# Mutating a minibinder against a PriB/PriC domain protein

The starting design was a 76-residue minibinder that laid two helices and a strand against a primosomal replication protein PriB/PriC domain protein from Gammaproteobacteria. Nothing was measured in a lab: all structures and outcomes were computed.

Target: MTLAQVQALIDAYYQAEMDLLAGKTVTFQGRTVSSENLSEIRKGRHEMEQRKQSLLSGRNRLSPSLARFE

Starting design: SNVNLSGDRVIVDAGDDEPLLLRMFLLALLAARRQLRDSPTTFIVRFKGKSLTLRITKKTSPVDAMMEVTEFIDAQ

A model of the two together, with the target as the first chain:
Amino acid sequence: MTLAQVQALIDAYYQAEMDLLAGKTVTFQGRTVSSENLSEIRKGRHEMEQRKQSLLSGRNRLSPSLARFE
Amino acid sequence: SNVNLSGDRVIVDAGDDEPLLLRMFLLALLAARRQLRDSPTTFIVRFKGKSLTLRITKKTSPVDAMMEVTEFIDAQ
């Protein structure tokens, strides 16, 4: 995944979290996303933030031949 | 900006607005999770006149599904 792709996902998770916090419940076509889904959103955003940090760290520290930690 | 939860098919279409599509797909995925089963539920993601079909179960990682949609979008 590219840095741009990871950032797009972070933004989507962040906006979903803000929607829930602002309204406590989001109903979409008769289905409800509520505070019980908030932990799933936060876990997803946290995972994407970790991937972002790994990309930034690897990108800044790697030689052209790309020695790796994963 | 449309999400359609019709039977075992969930259709997500935000035209060519990538940020909105990703947010709509995430919300549709979370909204559908209460009815996800061991058998697949079909999600159809439409972007710029193209479609991605995803088969989603209770065991599917939401992050993995989001990553697949992101890759589909960037391929267009």
């Amino acid at each position: 995944m590219t840095l741009a792709q990871v950032q797009a996902l972070i933004d989507a998770y962040y906006q979903a979290e803000m929607d829930l916090l602002a309204g406590k419940t989001v109903t979409f076509q008769g289905r409800t996303v509520s505070s019980e889904n908030l932990s799933e959103i936060r876990k997803g955003r946290h995972e994407m933030e970790q991937r972002k940090q790994s990309l930034l760290s690897g990108r800044n520290r790697l030689s052209p031949s790309l020695a790796r930690f994963e | 900006s449309n999400v359609n939860l019709s039977g075992d098919r969930v259709i997500v279409d935000a035209g060519d607005d990538e940020p909105l599509l990703l947010r709509m797909f995430l919300l549709a995925l979370l909204a559908a999770r209460r009815q996800l089963r061991d058998s697949p539920t079909t999600f159809i993601v439409r972007f710029k006149g193209k479609s991605l079909t995803l088969r989603i179960t209770k065991k599917t990682s939401p992050v993995d599904a989001m990553m697949e949609v992101t890759e589909f979008i960037d391929a267009q």

On the binder's first helix, Leu22, Leu26 and Leu30 covered a target surface including Leu9, Tyr13 and Ile41, while Arg23 and Arg33 formed salt bridges with target Asp19 and Glu40. The second helix lay over target Gln5, Leu9 and Arg51, and the first strand met target Phe28 and Gln29.

1. With A31L introduced, predicted affinity fell. In the first helix, Ala31 had rested on target Arg31, whereas leucine reached target Phe28, Thr32 and Val33. The added contact did not pay, perhaps because this spot suited a small side chain.

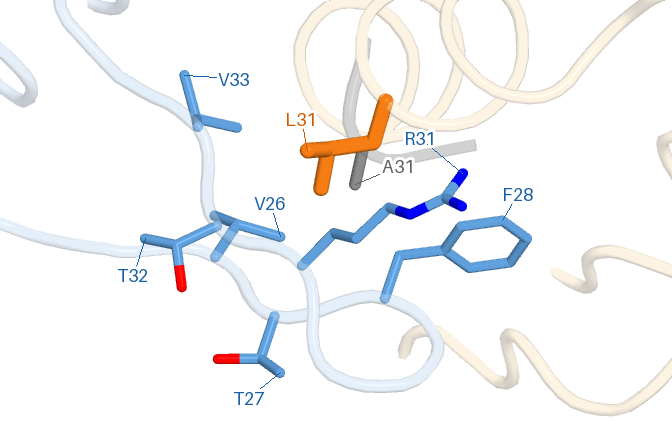
A31L near target Phe28, Arg31 and Val33, with the old side chain gray, the new one orange and target residues blue. In every panel, a dashed line is a polar contact in that particular model; the discussion ignores those that don't recur across predictions.

2. Two mutations were made in the second helix, E68D and T70A, and predicted binding improved. Position 68 had no stable target contact either way, while position 70 moved from target Gln5 to Leu9. Alanine may have suited that nonpolar neighbor, though neither mutation was tested alone. Both were kept.

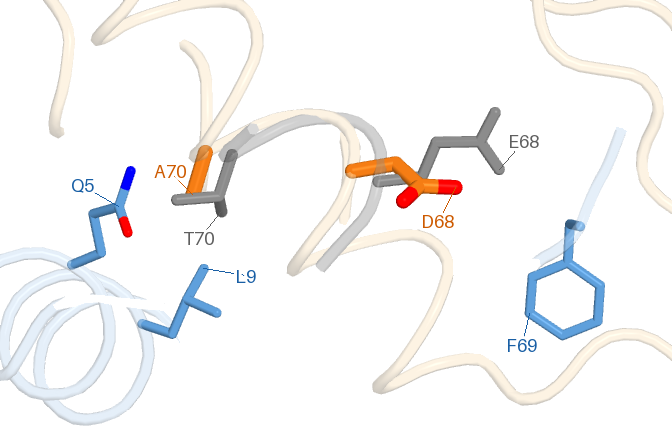
T70A and E68D with target Gln5, Leu9 and Phe69.

3. Against the best design so far, the Q35S mutant roughly tied on predicted affinity and was not kept. At the end of the first helix, serine preserved glutamine's contact with target Arg31 and added a hydrogen bond. Second-helix losses, including binder Asp64's salt bridge to target Arg51, may have offset that.

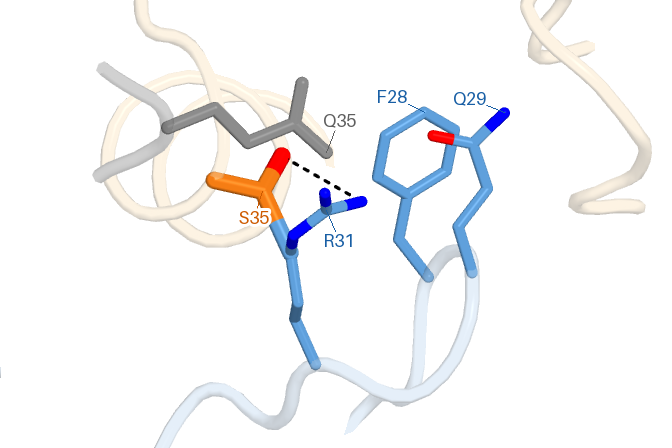
Q35S with target Phe28, Gln29 and Arg31.

4. Per the model, L5M probably left recognition of the target intact. First-strand Leu5 had no consistent contact by then, while methionine touched target Phe28 and Gln29 and made a backbone hydrogen bond to the latter. Contacts with target Met48 and Arg51 disappeared, possibly cancelling the gain, and leucine stayed.

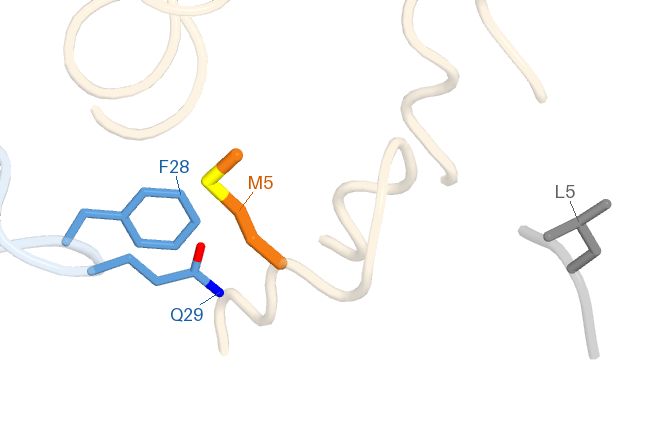
L5M by target Phe28 and Gln29, with the old binder laid onto the new pose.

5. With L30D and A70H introduced, predicted affinity fell sharply. Binder Leu30 had covered target Glu40 and Ile41; aspartate hydrogen-bonded to target Asn37 but put a negative charge beside Glu40. Histidine spread from target Leu9 onto Gln5 and Ala8. Repulsion and lost hydrophobic packing at position 30 were plausible causes, although histidine may have contributed.

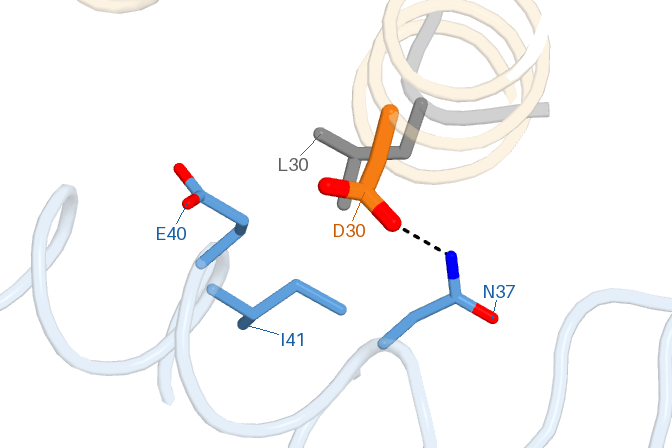
L30D with target Asn37, Glu40 and Ile41.

6. The first helix received A28Y, and the computed outcome was an improvement. Alanine had sat against target Phe28, whereas tyrosine only grazed target Thr27, and several contacts elsewhere vanished. The contacts did not explain the gain, but the tyrosine was carried forward.

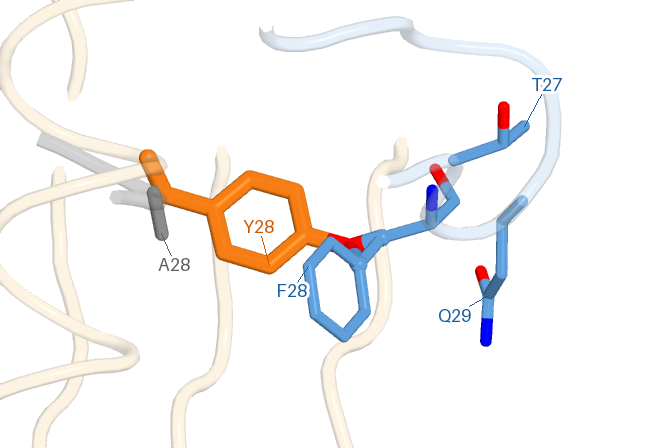
A28Y with target Thr27, Phe28 and Gln29.

7. Against the best design so far, the P62R mutant lost on predicted affinity. Both side chains only brushed target Tyr13, and contacts elsewhere increased, so the interface offered no clear reason. Proline may have helped shape this end of the second helix.

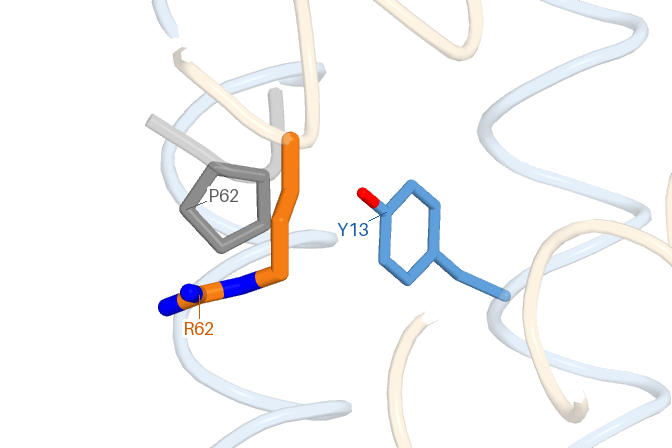
P62R beside target Tyr13.

8. Per the model, M66L probably impaired recognition. Leucine touched target Leu9 and Tyr13 from the second helix, as methionine had, but the binder shifted and its Ala70 left Leu9. A branched side chain may have fitted less well than flexible methionine.

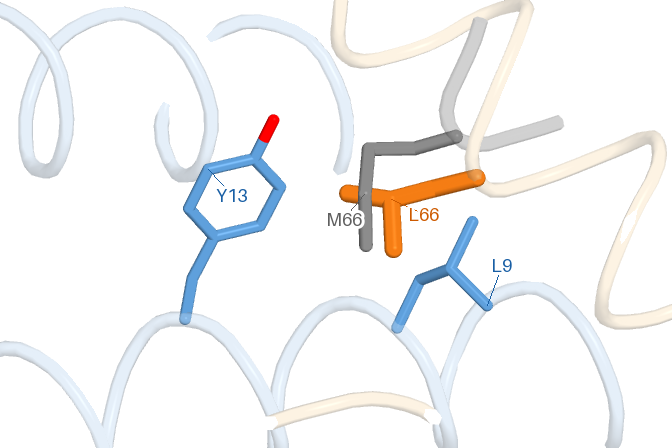
M66L with target Leu9 and Tyr13.

9. With E71N introduced, predicted affinity rose, and the mutation was kept. On the second helix, glutamate had only skimmed target Met1 and Gln5, while asparagine hydrogen-bonded to Gln5. The shorter, neutral amide seemed a better partner for that glutamine.

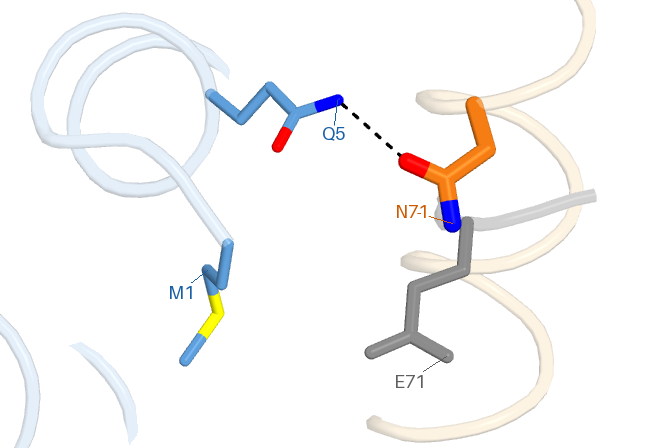
E71N with target Met1 and Gln5.

10. Three mutations were made, L5M, L27M and R34E, and predicted binding declined steeply. Position 5 stayed on target Phe28, and first-helix position 27 traded target Lys24 for Val33. Binder Arg34 had touched target Arg31 and hydrogen-bonded to the Thr32 backbone; glutamate bonded to target Asn37 but sat near Glu40. Charge repulsion was again a suspect, though not isolated.

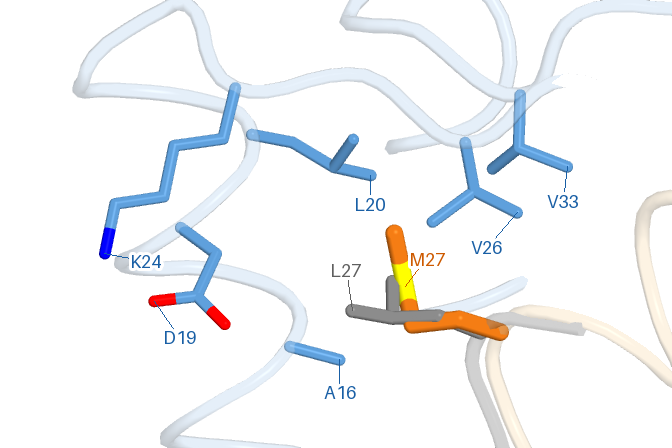
L27M among target Ala16, Leu20, Lys24, Val26 and Val33.

11. Against the best design so far, the mutant combining L5M, E18A and Q35I won on predicted affinity, and all three were kept. Position 5 still met target Phe28, and first-helix position 18 lost a faint contact with target Ala8. Glutamine at position 35 had touched only target Arg31; isoleucine added Phe28 and Val33. That hydrophobic reach was a likely explanation, but the credit could not be divided.

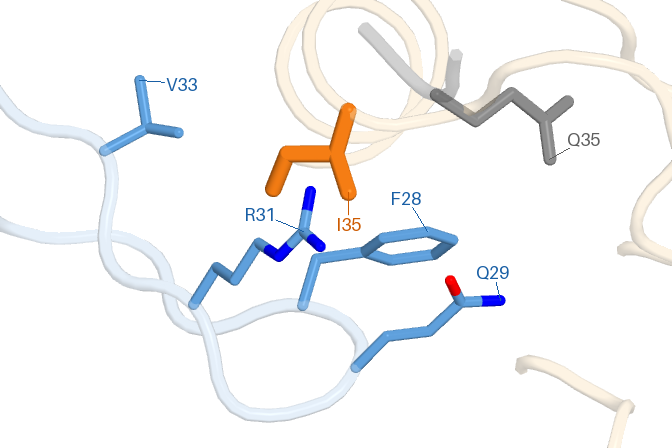
Q35I with target Phe28, Arg31 and Val33.

12. Per the model, Y28A, R33K and R34K together probably impaired recognition severely. Position 28 swapped target Val26 for Phe28, and Lys33 retained the salt bridge to target Glu40. Lys34 paired with target Glu36 and the Thr32 backbone but lost arginine's contacts with Val33 and Asn37. Undoing the helpful tyrosine may have mattered, as may losing arginine's broader hydrogen bonding.

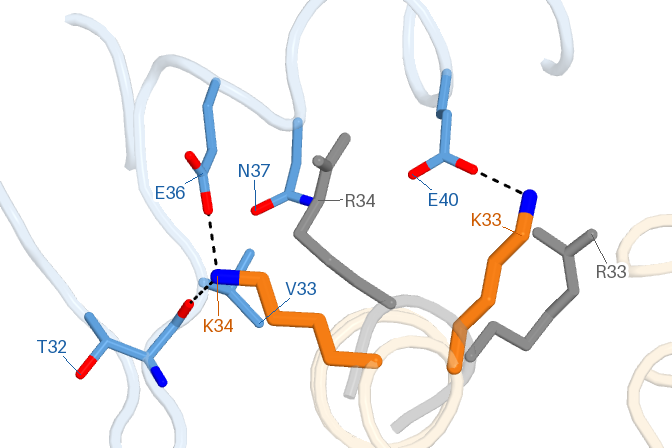
R34K and R33K with target Thr32, Val33, Glu36, Asn37 and Glu40.

13. With V10S introduced, predicted affinity dropped steeply. Valine on the second strand had leaned against target Phe28, and serine made no lasting contact. A small polar residue probably weakened the hydrophobic pocket around that ring, and perhaps the binder's own core.

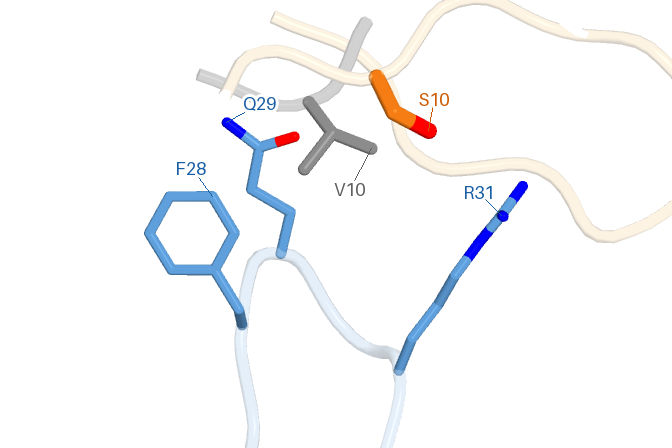
V10S with target Phe28, Gln29 and Arg31.

14. The first helix received L27I and A32Y, and the computed outcome was a large decline. Isoleucine kept target Ala16 and Asp19 but exchanged Leu20 and Lys24 for Val26. Tyrosine touched target Phe28, as alanine had. Either branching near the backbone at position 27 or bulk at 32 could have disturbed the fit.

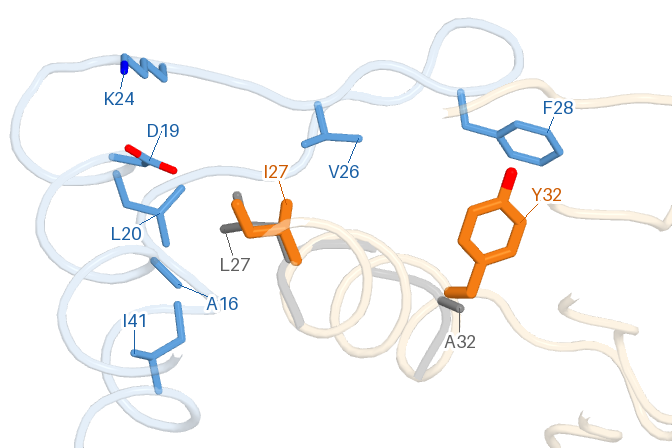
L27I and A32Y with target Ala16, Leu20, Lys24, Val26 and Phe28.

15. Against the best design so far, the R23V mutant about tied on predicted affinity, so arginine stayed. Valine gave up the salt bridge to target Asp19, kept Gln15 and added Ala12 and Ala16. Nonpolar packing apparently made up for the lost charge pair.

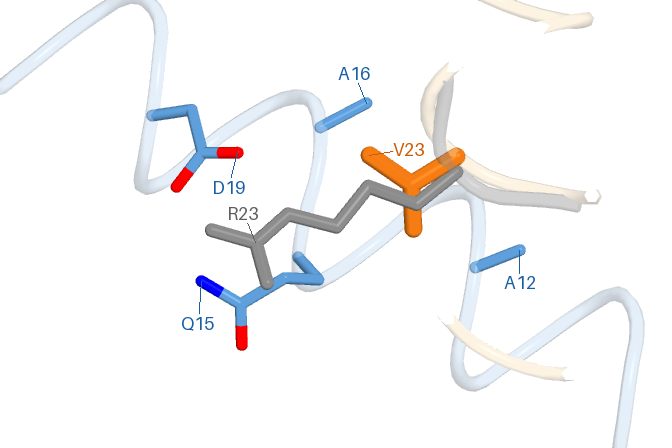
R23V with target Ala12, Gln15, Ala16 and Asp19.

16. Per the model, R23Q, L36N and F43I together probably weakened recognition greatly. Glutamine replaced the salt bridge to target Asp19 with a hydrogen bond. Binder Leu36, in a loop, and Phe43, on the third strand, had both touched target Phe28, and neither replacement did. Since position 23 had tolerated valine, the losses around Phe28 were the likelier cause.

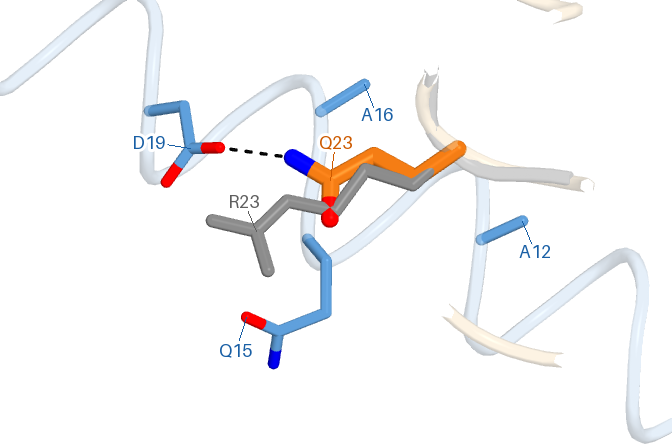
R23Q with target Ala12, Gln15, Ala16 and Asp19.

The overall best was mutant 11, carrying L5M, E18A, A28Y, Q35I, E68D, T70A and E71N. It was predicted to bind far better than the start, with a confidently modelled interface.

Final design: SNVNMSGDRVIVDAGDDAPLLLRMFLLYLLAARRILRDSPTTFIVRFKGKSLTLRITKKTSPVDAMMDVANFIDAQ

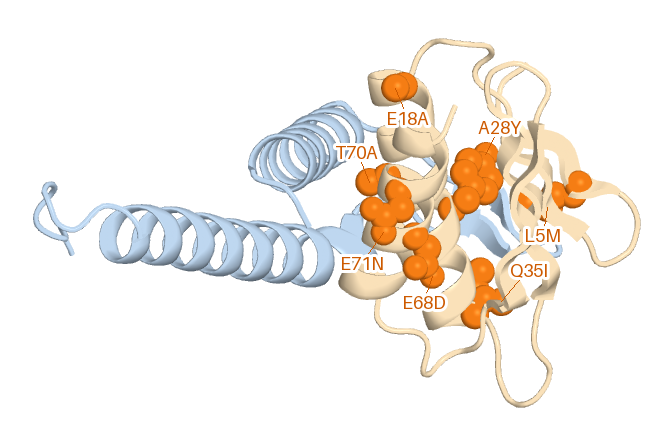
The final complex, with the target pale blue, the binder pale orange and side chains that differ from the start as orange spheres.

The predictions favored a hydrophobic enclosure for target Phe28, lined by binder Met5, Val10, Ala32, Ile35, Leu36 and Phe43. Along the first helix they favored leucines at 27 and 30, tyrosine at 28, a small residue at 31 and arginines at 33 and 34, though several of those preferences came only from combined mutations. Position 23 accepted either a salt bridge or nonpolar packing. On the second helix, they favored keeping Pro62, flexible Met66 against target Leu9, and a neutral amide at 71 facing target Gln5. The things to avoid, going by the predictions, were acidic side chains near target Glu40, polar replacements for the hydrophobic residues around target Phe28, and extra bulk at binder position 31 and possibly 32.